Engineer: The target is SinR, a bacterial helix-turn-helix transcriptional regulator. Its site is a patch of helices and adjoining loops, faced by an antibody Fv.

Target: MSIMLPEIDFERIGQRVKQARIDKGYTQAELGEVIGCSNNHMSHIETGQTKVSLSLLLKLAYALDMDLNFFLMDTPYVEKDRMIDSEIANKLSQCSPSTLLSVNKIIDVLLEQQEREKDSISY

Starting antibody: VH: EVQLVESGGGLVQPGRSLRLSCTASGFKFSTFSMSWVRQAPGKGLEWVAEIQSKRNNYHTEYAESVKGRFTISRDDSKSIVYLQMNSLRTEDTALYYCTRELELVDPDSPPGFKWLAVWGKGTTVTVSS VL: DIQMTQSPSSVSASVGDRVTITCRASQSISNYLNWYQQKPGKAPKLLIYAADRLRSGVPSRFSGSGSGTDFTLTISSLQPEDFASYFCQQSYSYPWTFGGGTKVEME

Predicted complex (target, then binder):
Amino acid sequence: MSIMLPEIDFERIGQRVKQARIDKGYTQAELGEVIGCSNNHMSHIETGQTKVSLSLLLKLAYALDMDLNFFLMDTPYVEKDRMIDSEIANKLSQCSPSTLLSVNKIIDVLLEQQEREKDSISY
Amino acid sequence: EVQLVESGGGLVQPGRSLRLSCTASGFKFSTFSMSWVRQAPGKGLEWVAEIQSKRNNYHTEYAESVKGRFTISRDDSKSIVYLQMNSLRTEDTALYYCTRELELVDPDSPPGFKWLAVWGKGTTVTVSS
Amino acid sequence: DIQMTQSPSSVSASVGDRVTITCRASQSISNYLNWYQQKPGKAPKLLIYAADRLRSGVPSRFSGSGSGTDFTLTISSLQPEDFASYFCQQSYSYPWTFGGGTKVEME
Repeated sequence: MSIMLPEIDFERIGQRVKQARIDKGYTQAELGEVIGCSNNHMSHIETGQTKVSLSLLLKLAYALDMDLNFFLMDTPYVEKDRMIDSEIANKLSQCSPSTLLSVNKIIDVLLEQQEREKDSISY
Repeated sequence: EVQLVESGGGLVQPGRSLRLSCTASGFKFSTFSMSWVRQAPGKGLEWVAEIQSKRNNYHTEYAESVKGRFTISRDDSKSIVYLQMNSLRTEDTALYYCTRELELVDPDSPPGFKWLAVWGKGTTVTVSS
Repeated sequence: DIQMTQSPSSVSASVGDRVTITCRASQSISNYLNWYQQKPGKAPKLLIYAADRLRSGVPSRFSGSGSGTDFTLTISSLQPEDFASYFCQQSYSYPWTFGGGTKVEME
């Protein structure tokens, strides 16, 4: 039995890197300076001419304020839409504007609680 | 074409106030930290103040020489950073530069290494009787 | 506050000379050091960041080295456009501080 692995489309990854770079407001030269690569290397990443390393993708994710899955979303390795995510989205779509404000505040509280548990500090 | 254009400088008496403006263009202003740096005539450079982006809750830092007298602020909708200078002294006389920062991403280093990547031409503030 | 001591304060040199400028921090700043060039009547311009990384478009005759407290900017073969003042700056901790500057001038 042989296992066939899906090909990685580095052109699509590169397009998402470029999109995030433009949305953040970096030139290729500036982003290269931020993550420690040349302008030519940035160009090759964005066009898919270079297979971007995991290390560099993680730097790009941090610099561009994106999660790693954003760059990989068009690959077969990313789980798109889960039933749980679809259920939450459906519930949110049913909320009035005032209810969405309340939901947002509840989420803030839960996120703050989650951070306190990481620090081993209880209230 | 990234540009920073300072304005609002002038001649002012000690104890008075002045507000500097820096208009930014050619980049997404709201995502970058900004600083003011000044240079007294014939002297070196002195960092004055920083304001960070909305992502960092507009956190500000000041040089000790101006803390309590100067306030840095920004208006992201207009792409302007301001420096409100109160209780001016003769030693505040300088050319004031607006700068845009970049930050290094290095997982093996503490976060927050920055450099002053783009500079304006500056605006002159003269504080004298 | 971290003091940045820069030397020499000035140097007279000719085109083609090797010029070395040093910068010493009053405490360790790792590699959190930047170098700027300023020509008369102009704004400063970043040359080197993170001690040894050349900004895009800066000529390769410029190089930086050092870590901790002692840093060096080297111009391997001085060109006419390199006559200027040079400043180091630490960004390790607030307040950020600059060296006193080095004026490179034609002899």

Analyst: Every structure and binding effect here is computed, and none is measured. Numbering runs sequentially along each chain, not by an antibody scheme. Residues marked heavy or light are the antibody's, and their partners are the target's.

Engineer: Heavy F32 in CDR-H1 rests against target G25 and Y26. What does F32Y do?

Analyst: It is predicted to bind more weakly. No reliable pose emerges, so poor accommodation of the added hydroxyl is only a guess.

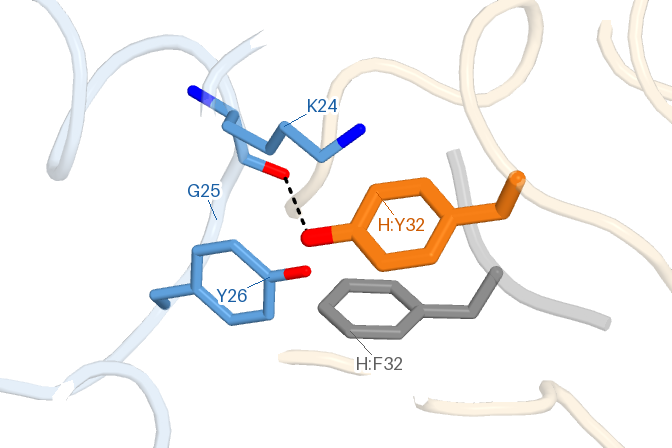
Heavy F32Y, with the old side chain gray, the new one orange and target K24, G25 and Y26 blue. Only one of the repeated predictions is pictured each time, with dashes for its possible hydrogen bonds; the discussion ignores those that don't recur across predictions.

Engineer: Heavy R100 in CDR-H3 forms a salt bridge with target E30. What about R100Y?

Analyst: That change is expected to hurt. The mutant's placement is uncertain, but tyrosine lacks the charge to pair with E30, a plausible cause.

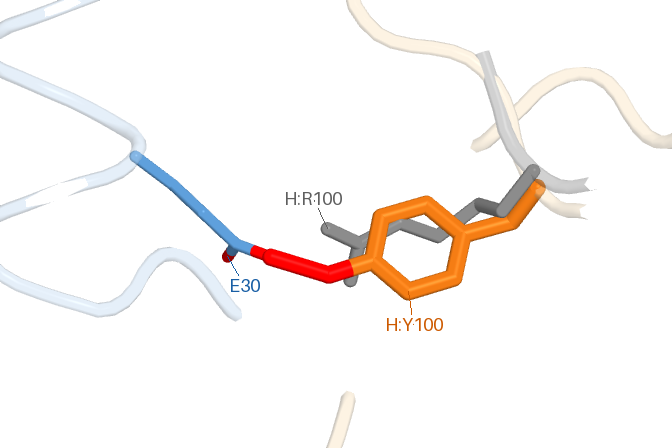
Heavy R100Y beside target E30.

Engineer: Heavy R55 in CDR-H2 touches target D65 and sits near the like charge of K24. And R55K?

Analyst: Predicted binding is about the same, so the baseline keeps arginine. Lysine makes a salt bridge with D65, suggesting that either positive side chain can serve.

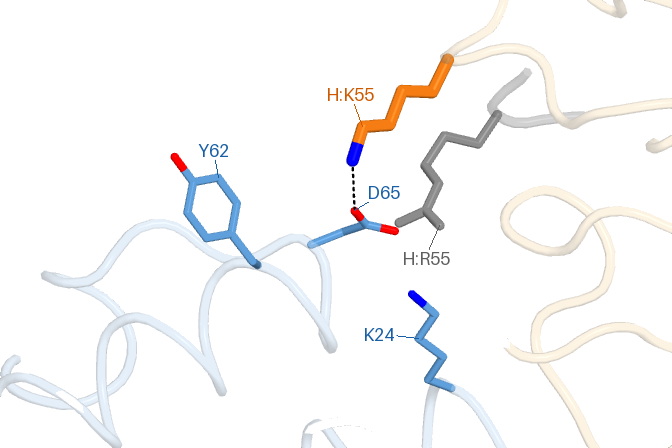
Heavy R55K with target K24, Y62 and D65.

Engineer: Heavy K28 in CDR-H1 contacts target D23 and K24. Heavy V105 in CDR-H3 nestles among V34, K59, Y62 and A63, with a backbone hydrogen bond to V34. How does K28V+V105K fare?

Analyst: It is far less likely to bind, by the model, and has no dependable pose. Lysine may suit valine's snug site poorly, but this pair cannot apportion the blame.

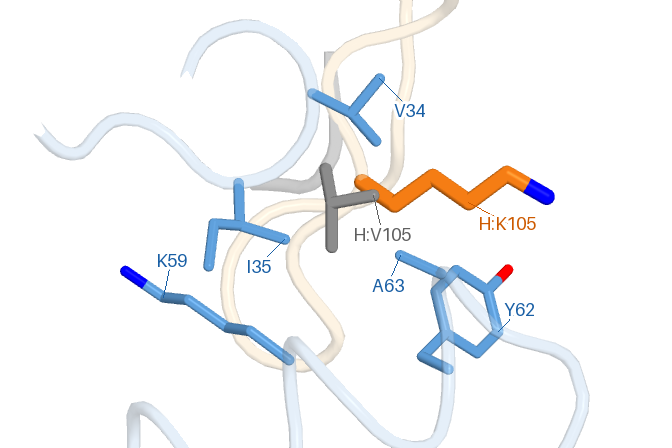
Heavy V105K among target V34, I35, K59, Y62 and A63.

Engineer: And heavy V105D alone, at that same site?

Analyst: Much weaker binding is predicted. The geometry is unresolved, though burying a carboxylate against largely nonpolar surfaces is probably costly.

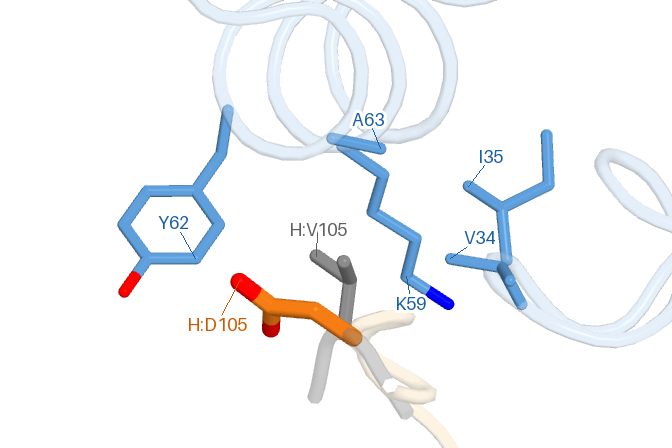
Heavy V105D laid onto the baseline's pose, near target V34, K59, Y62 and A63.

Engineer: What if that position stays hydrophobic, with heavy V105W?

Analyst: It is expected to hurt, again without a trustworthy pose. Tryptophan may be too bulky, so size seems to matter as well as polarity.

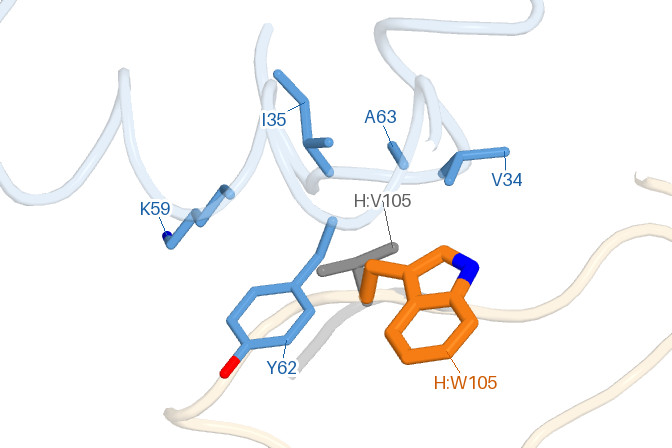
Heavy V105W with target V34, K59, Y62 and A63.

Engineer: Heavy L102 in CDR-H3 lies against target Y26, E30 and V34. What comes of L102Y?

Analyst: This mutant is predicted to bind more tightly and becomes the baseline. Tyrosine keeps Y26 and E30, leaves V34 and hydrogen-bonds to E30. Elsewhere, heavy T31 gains hydrogen bonding to K24, while light Y49 loses its bond to the E33 backbone. A polar group may suit the acidic neighbor better than leucine does.

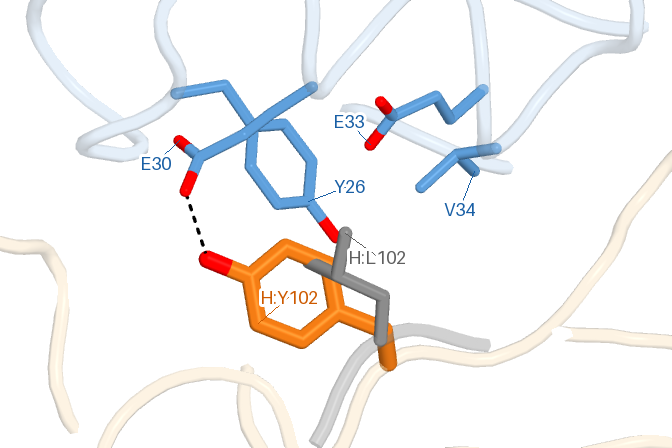
Heavy L102Y with target Y26, E30, E33 and V34.

Engineer: Heavy P107 in CDR-H3 touches target K59, and light Y49 in the framework touches E33. What about heavy P107F + light Y49F?

Analyst: The pair is expected to help, and both changes carry forward. Heavy F107 reaches target S55 and L58 as well as K59, while light F49 stays against E33. The broader packing could explain the gain, but neither change is isolated.

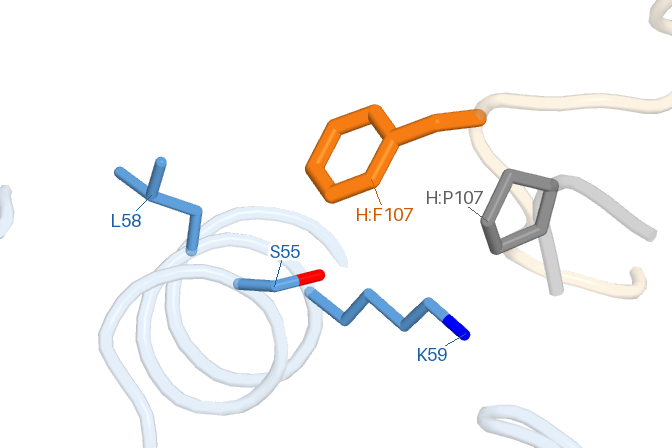
Heavy P107F beside target S55, L58 and K59.

Engineer: Heavy F113 in CDR-H3 has no lasting contact with the target. What does F113P do?

Analyst: By the model, it is more likely to bind, and it joins the baseline. Proline makes no lasting contact either, and heavy V105 loses its packing against V34, so the contacts don't explain the gain. Proline might favor a useful loop shape.

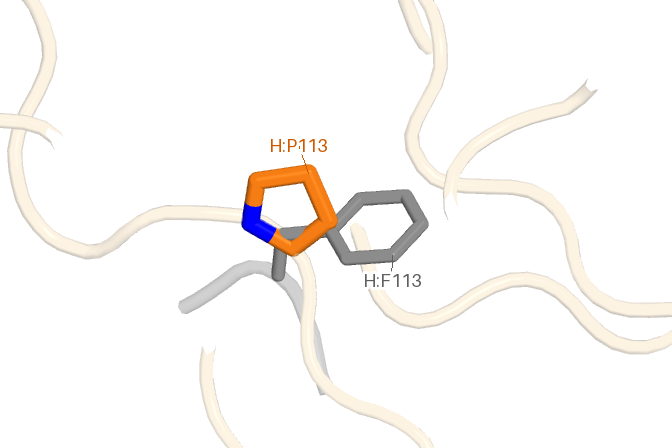
Heavy F113P, with no target residue near enough to draw.

Engineer: Heavy W115 in CDR-H3 covers target E33 and V34. How about W115H?

Analyst: Predicted binding is far weaker. Histidine holds no steady contact, and the salt bridge from heavy R100 to E30 goes too. The larger ring probably both supplies packing and supports that neighboring interaction.

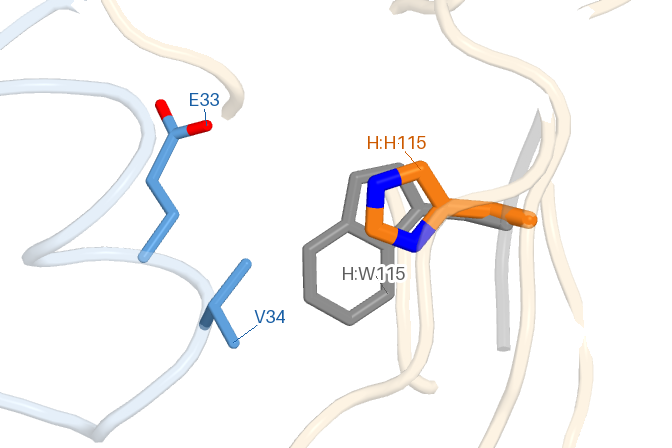
Heavy W115H with target E33 and V34.

Engineer: Heavy Y102 now leans on target Y26 and E30, hydrogen-bonding to the latter. And Y102Q?

Analyst: The prediction hardly moves, and tyrosine stays. Glutamine retains only the Y26 contact, so neither the ring nor the bond to E30 appears essential.

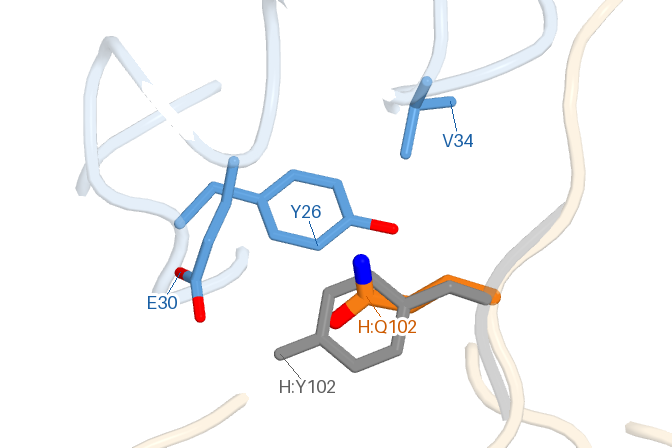
Heavy Y102Q near target Y26, E30 and V34.

Engineer: Heavy L104 in CDR-H3 only grazes target E33, V34, I35 and G36. What happens with L104F?

Analyst: It is expected to make little difference, so leucine remains. Phenylalanine settles against V34 and G36, but that added contact brings no evident benefit.

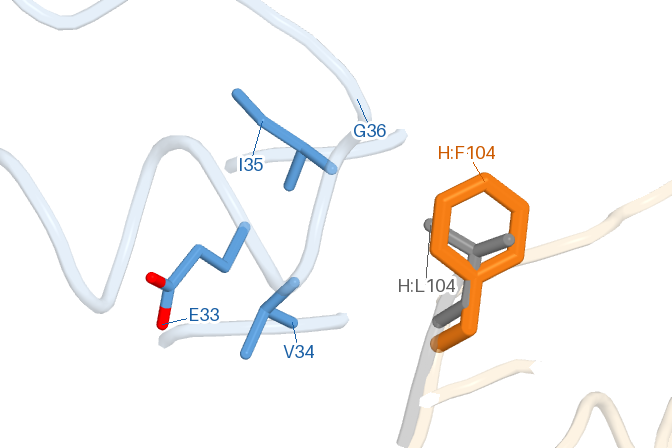
Heavy L104F alongside target E33, V34, I35 and G36.

Engineer: Heavy V105 still bonds to the backbone of target V34 and touches K59, Y62 and A63, while light F49 meets E33. What of heavy V105D + light F49V?

Analyst: The model makes this mutant much less likely to bind and gives no reliable pose. Aspartate is already very damaging alone in the starting antibody and could account for this, leaving the effect of light F49V unknown.

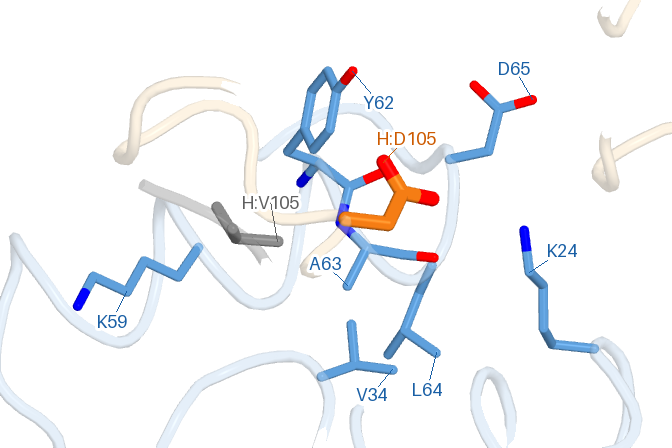
Heavy V105D laid onto the baseline's pose, with target residues including V34, K59, Y62 and A63.

Engineer: In this baseline, heavy R55 lies against target Y62 and D65, with a hydrogen bond to the Y62 backbone and a salt bridge to D65. What does R55S do?

Analyst: It is expected to hurt badly. Serine loses those contacts, and heavy T31 loses its backbone hydrogen bond to K24. Given that lysine is tolerated in the starting antibody, reach and positive charge seem to be what count.

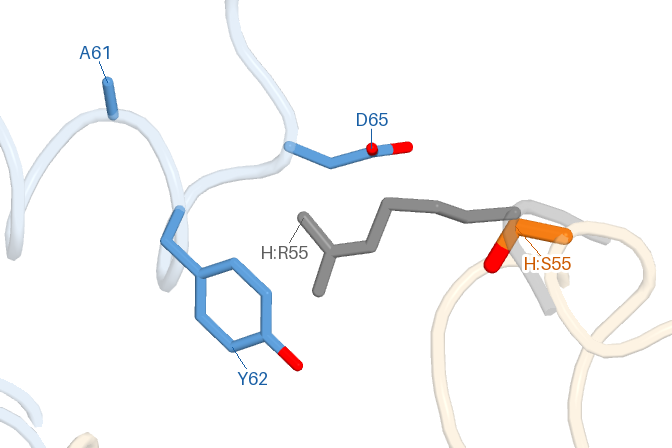
Heavy R55S with target A61, Y62 and D65.

Engineer: Heavy F32 now rests on target K24 and Y26. What if it changes along with that arginine, in heavy F32I+R55Y?

Analyst: The mutant is predicted to bind far more weakly. Isoleucine keeps K24 but loses Y26, tyrosine touches D65 without a salt bridge, and heavy R100 no longer pairs with E30. Lost packing and lost charge pairing may both contribute.

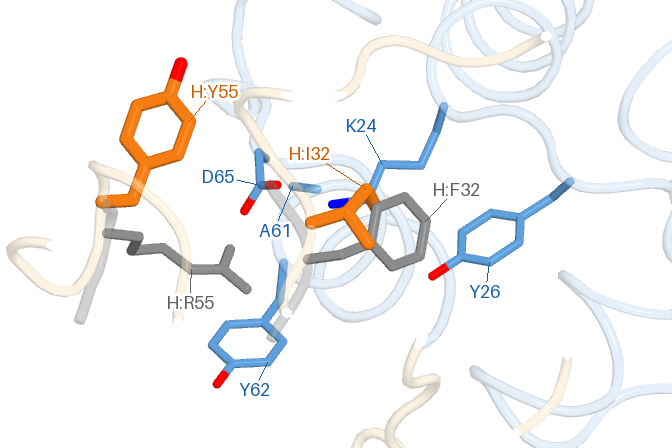
Heavy F32I+R55Y with target K24, Y26, Y62 and D65.

Engineer: Light R53 in CDR-L2 just brushes target G36, and heavy L104 skims E33 through G36. How does heavy L104F + light R53T compare?

Analyst: It is about as likely to bind, by the model, and the baseline stands. Phenylalanine again meets V34 and G36, while threonine has no persistent contact. This edge of the site seems tolerant.

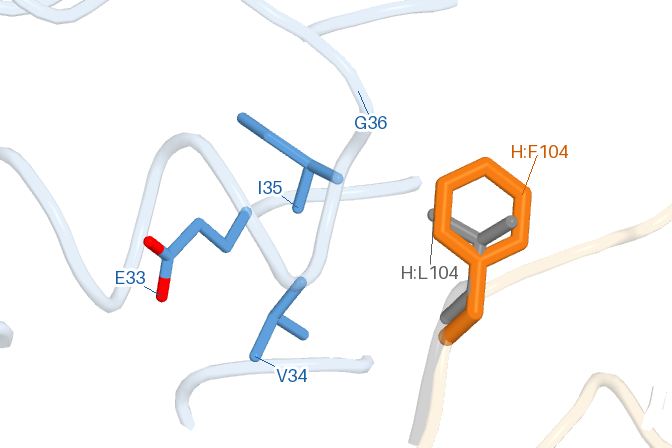
Heavy L104F next to target E33, V34, I35 and G36.

Engineer: And heavy L104F+V105K, changing that lightly engaged leucine and the valine against target K59, Y62 and A63?

Analyst: Weaker binding is predicted. Phenylalanine contacts V34, I35 and G36. Lysine keeps the backbone bond and touches V34, Y62 and A63 but not K59, and heavy R55 loses its packing against D65. Since L104F alone is neutral, lysine is the likely cause, perhaps because its charge sits poorly near target K59.

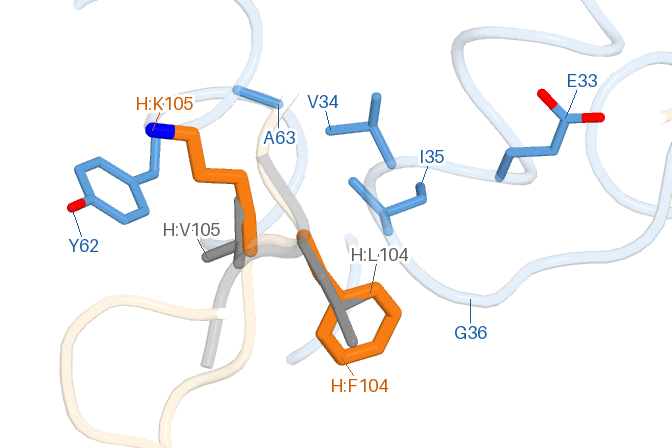
Heavy L104F+V105K, with the baseline laid onto the new pose, near target V34, I35, G36, Y62 and A63.

Engineer: Which design ranks highest overall?

Analyst: The one carrying heavy L102Y+P107F+F113P and light Y49F. It is predicted to bind far more tightly than the starting antibody, with a confidently modelled interface.

Its sequence: VH: EVQLVESGGGLVQPGRSLRLSCTASGFKFSTFSMSWVRQAPGKGLEWVAEIQSKRNNYHTEYAESVKGRFTISRDDSKSIVYLQMNSLRTEDTALYYCTREYELVDFDSPPGPKWLAVWGKGTTVTVSS VL: DIQMTQSPSSVSASVGDRVTITCRASQSISNYLNWYQQKPGKAPKLLIFAADRLRSGVPSRFSGSGSGTDFTLTISSLQPEDFASYFCQQSYSYPWTFGGGTKVEME

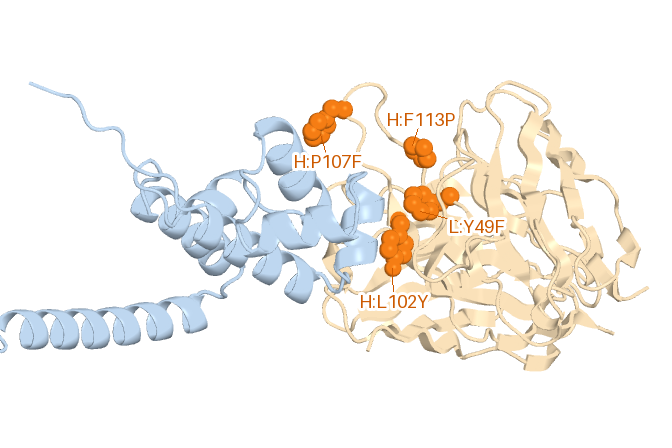
The whole final complex, with the target pale blue, the antibody pale orange and side chains that differ from the start as orange spheres.

Engineer: So what does this target want from a binder?

Analyst: The predictions favor a compact nonpolar side chain at heavy 105, against target K59, Y62 and A63, with its backbone bonded to V34. They favor long, positive side chains at heavy 55 and 100 to pair with D65 and E30, tryptophan at heavy 115 over E33 and V34, and phenylalanine at heavy 32 against Y26. Heavy K28 and T31 hold the patch around D23 and K24, though their individual worth is untested.

At heavy 102, tyrosine or glutamine serves. Phenylalanines at heavy 107 and light 49 are favored as a pair, and proline is favored at heavy 113 despite having no steady target contact. The changes to avoid, by these predictions, are charge or bulk at heavy 105, loss of the positive charge at heavy 55 or 100, a smaller ring at heavy 115 and an added hydroxyl at heavy 32.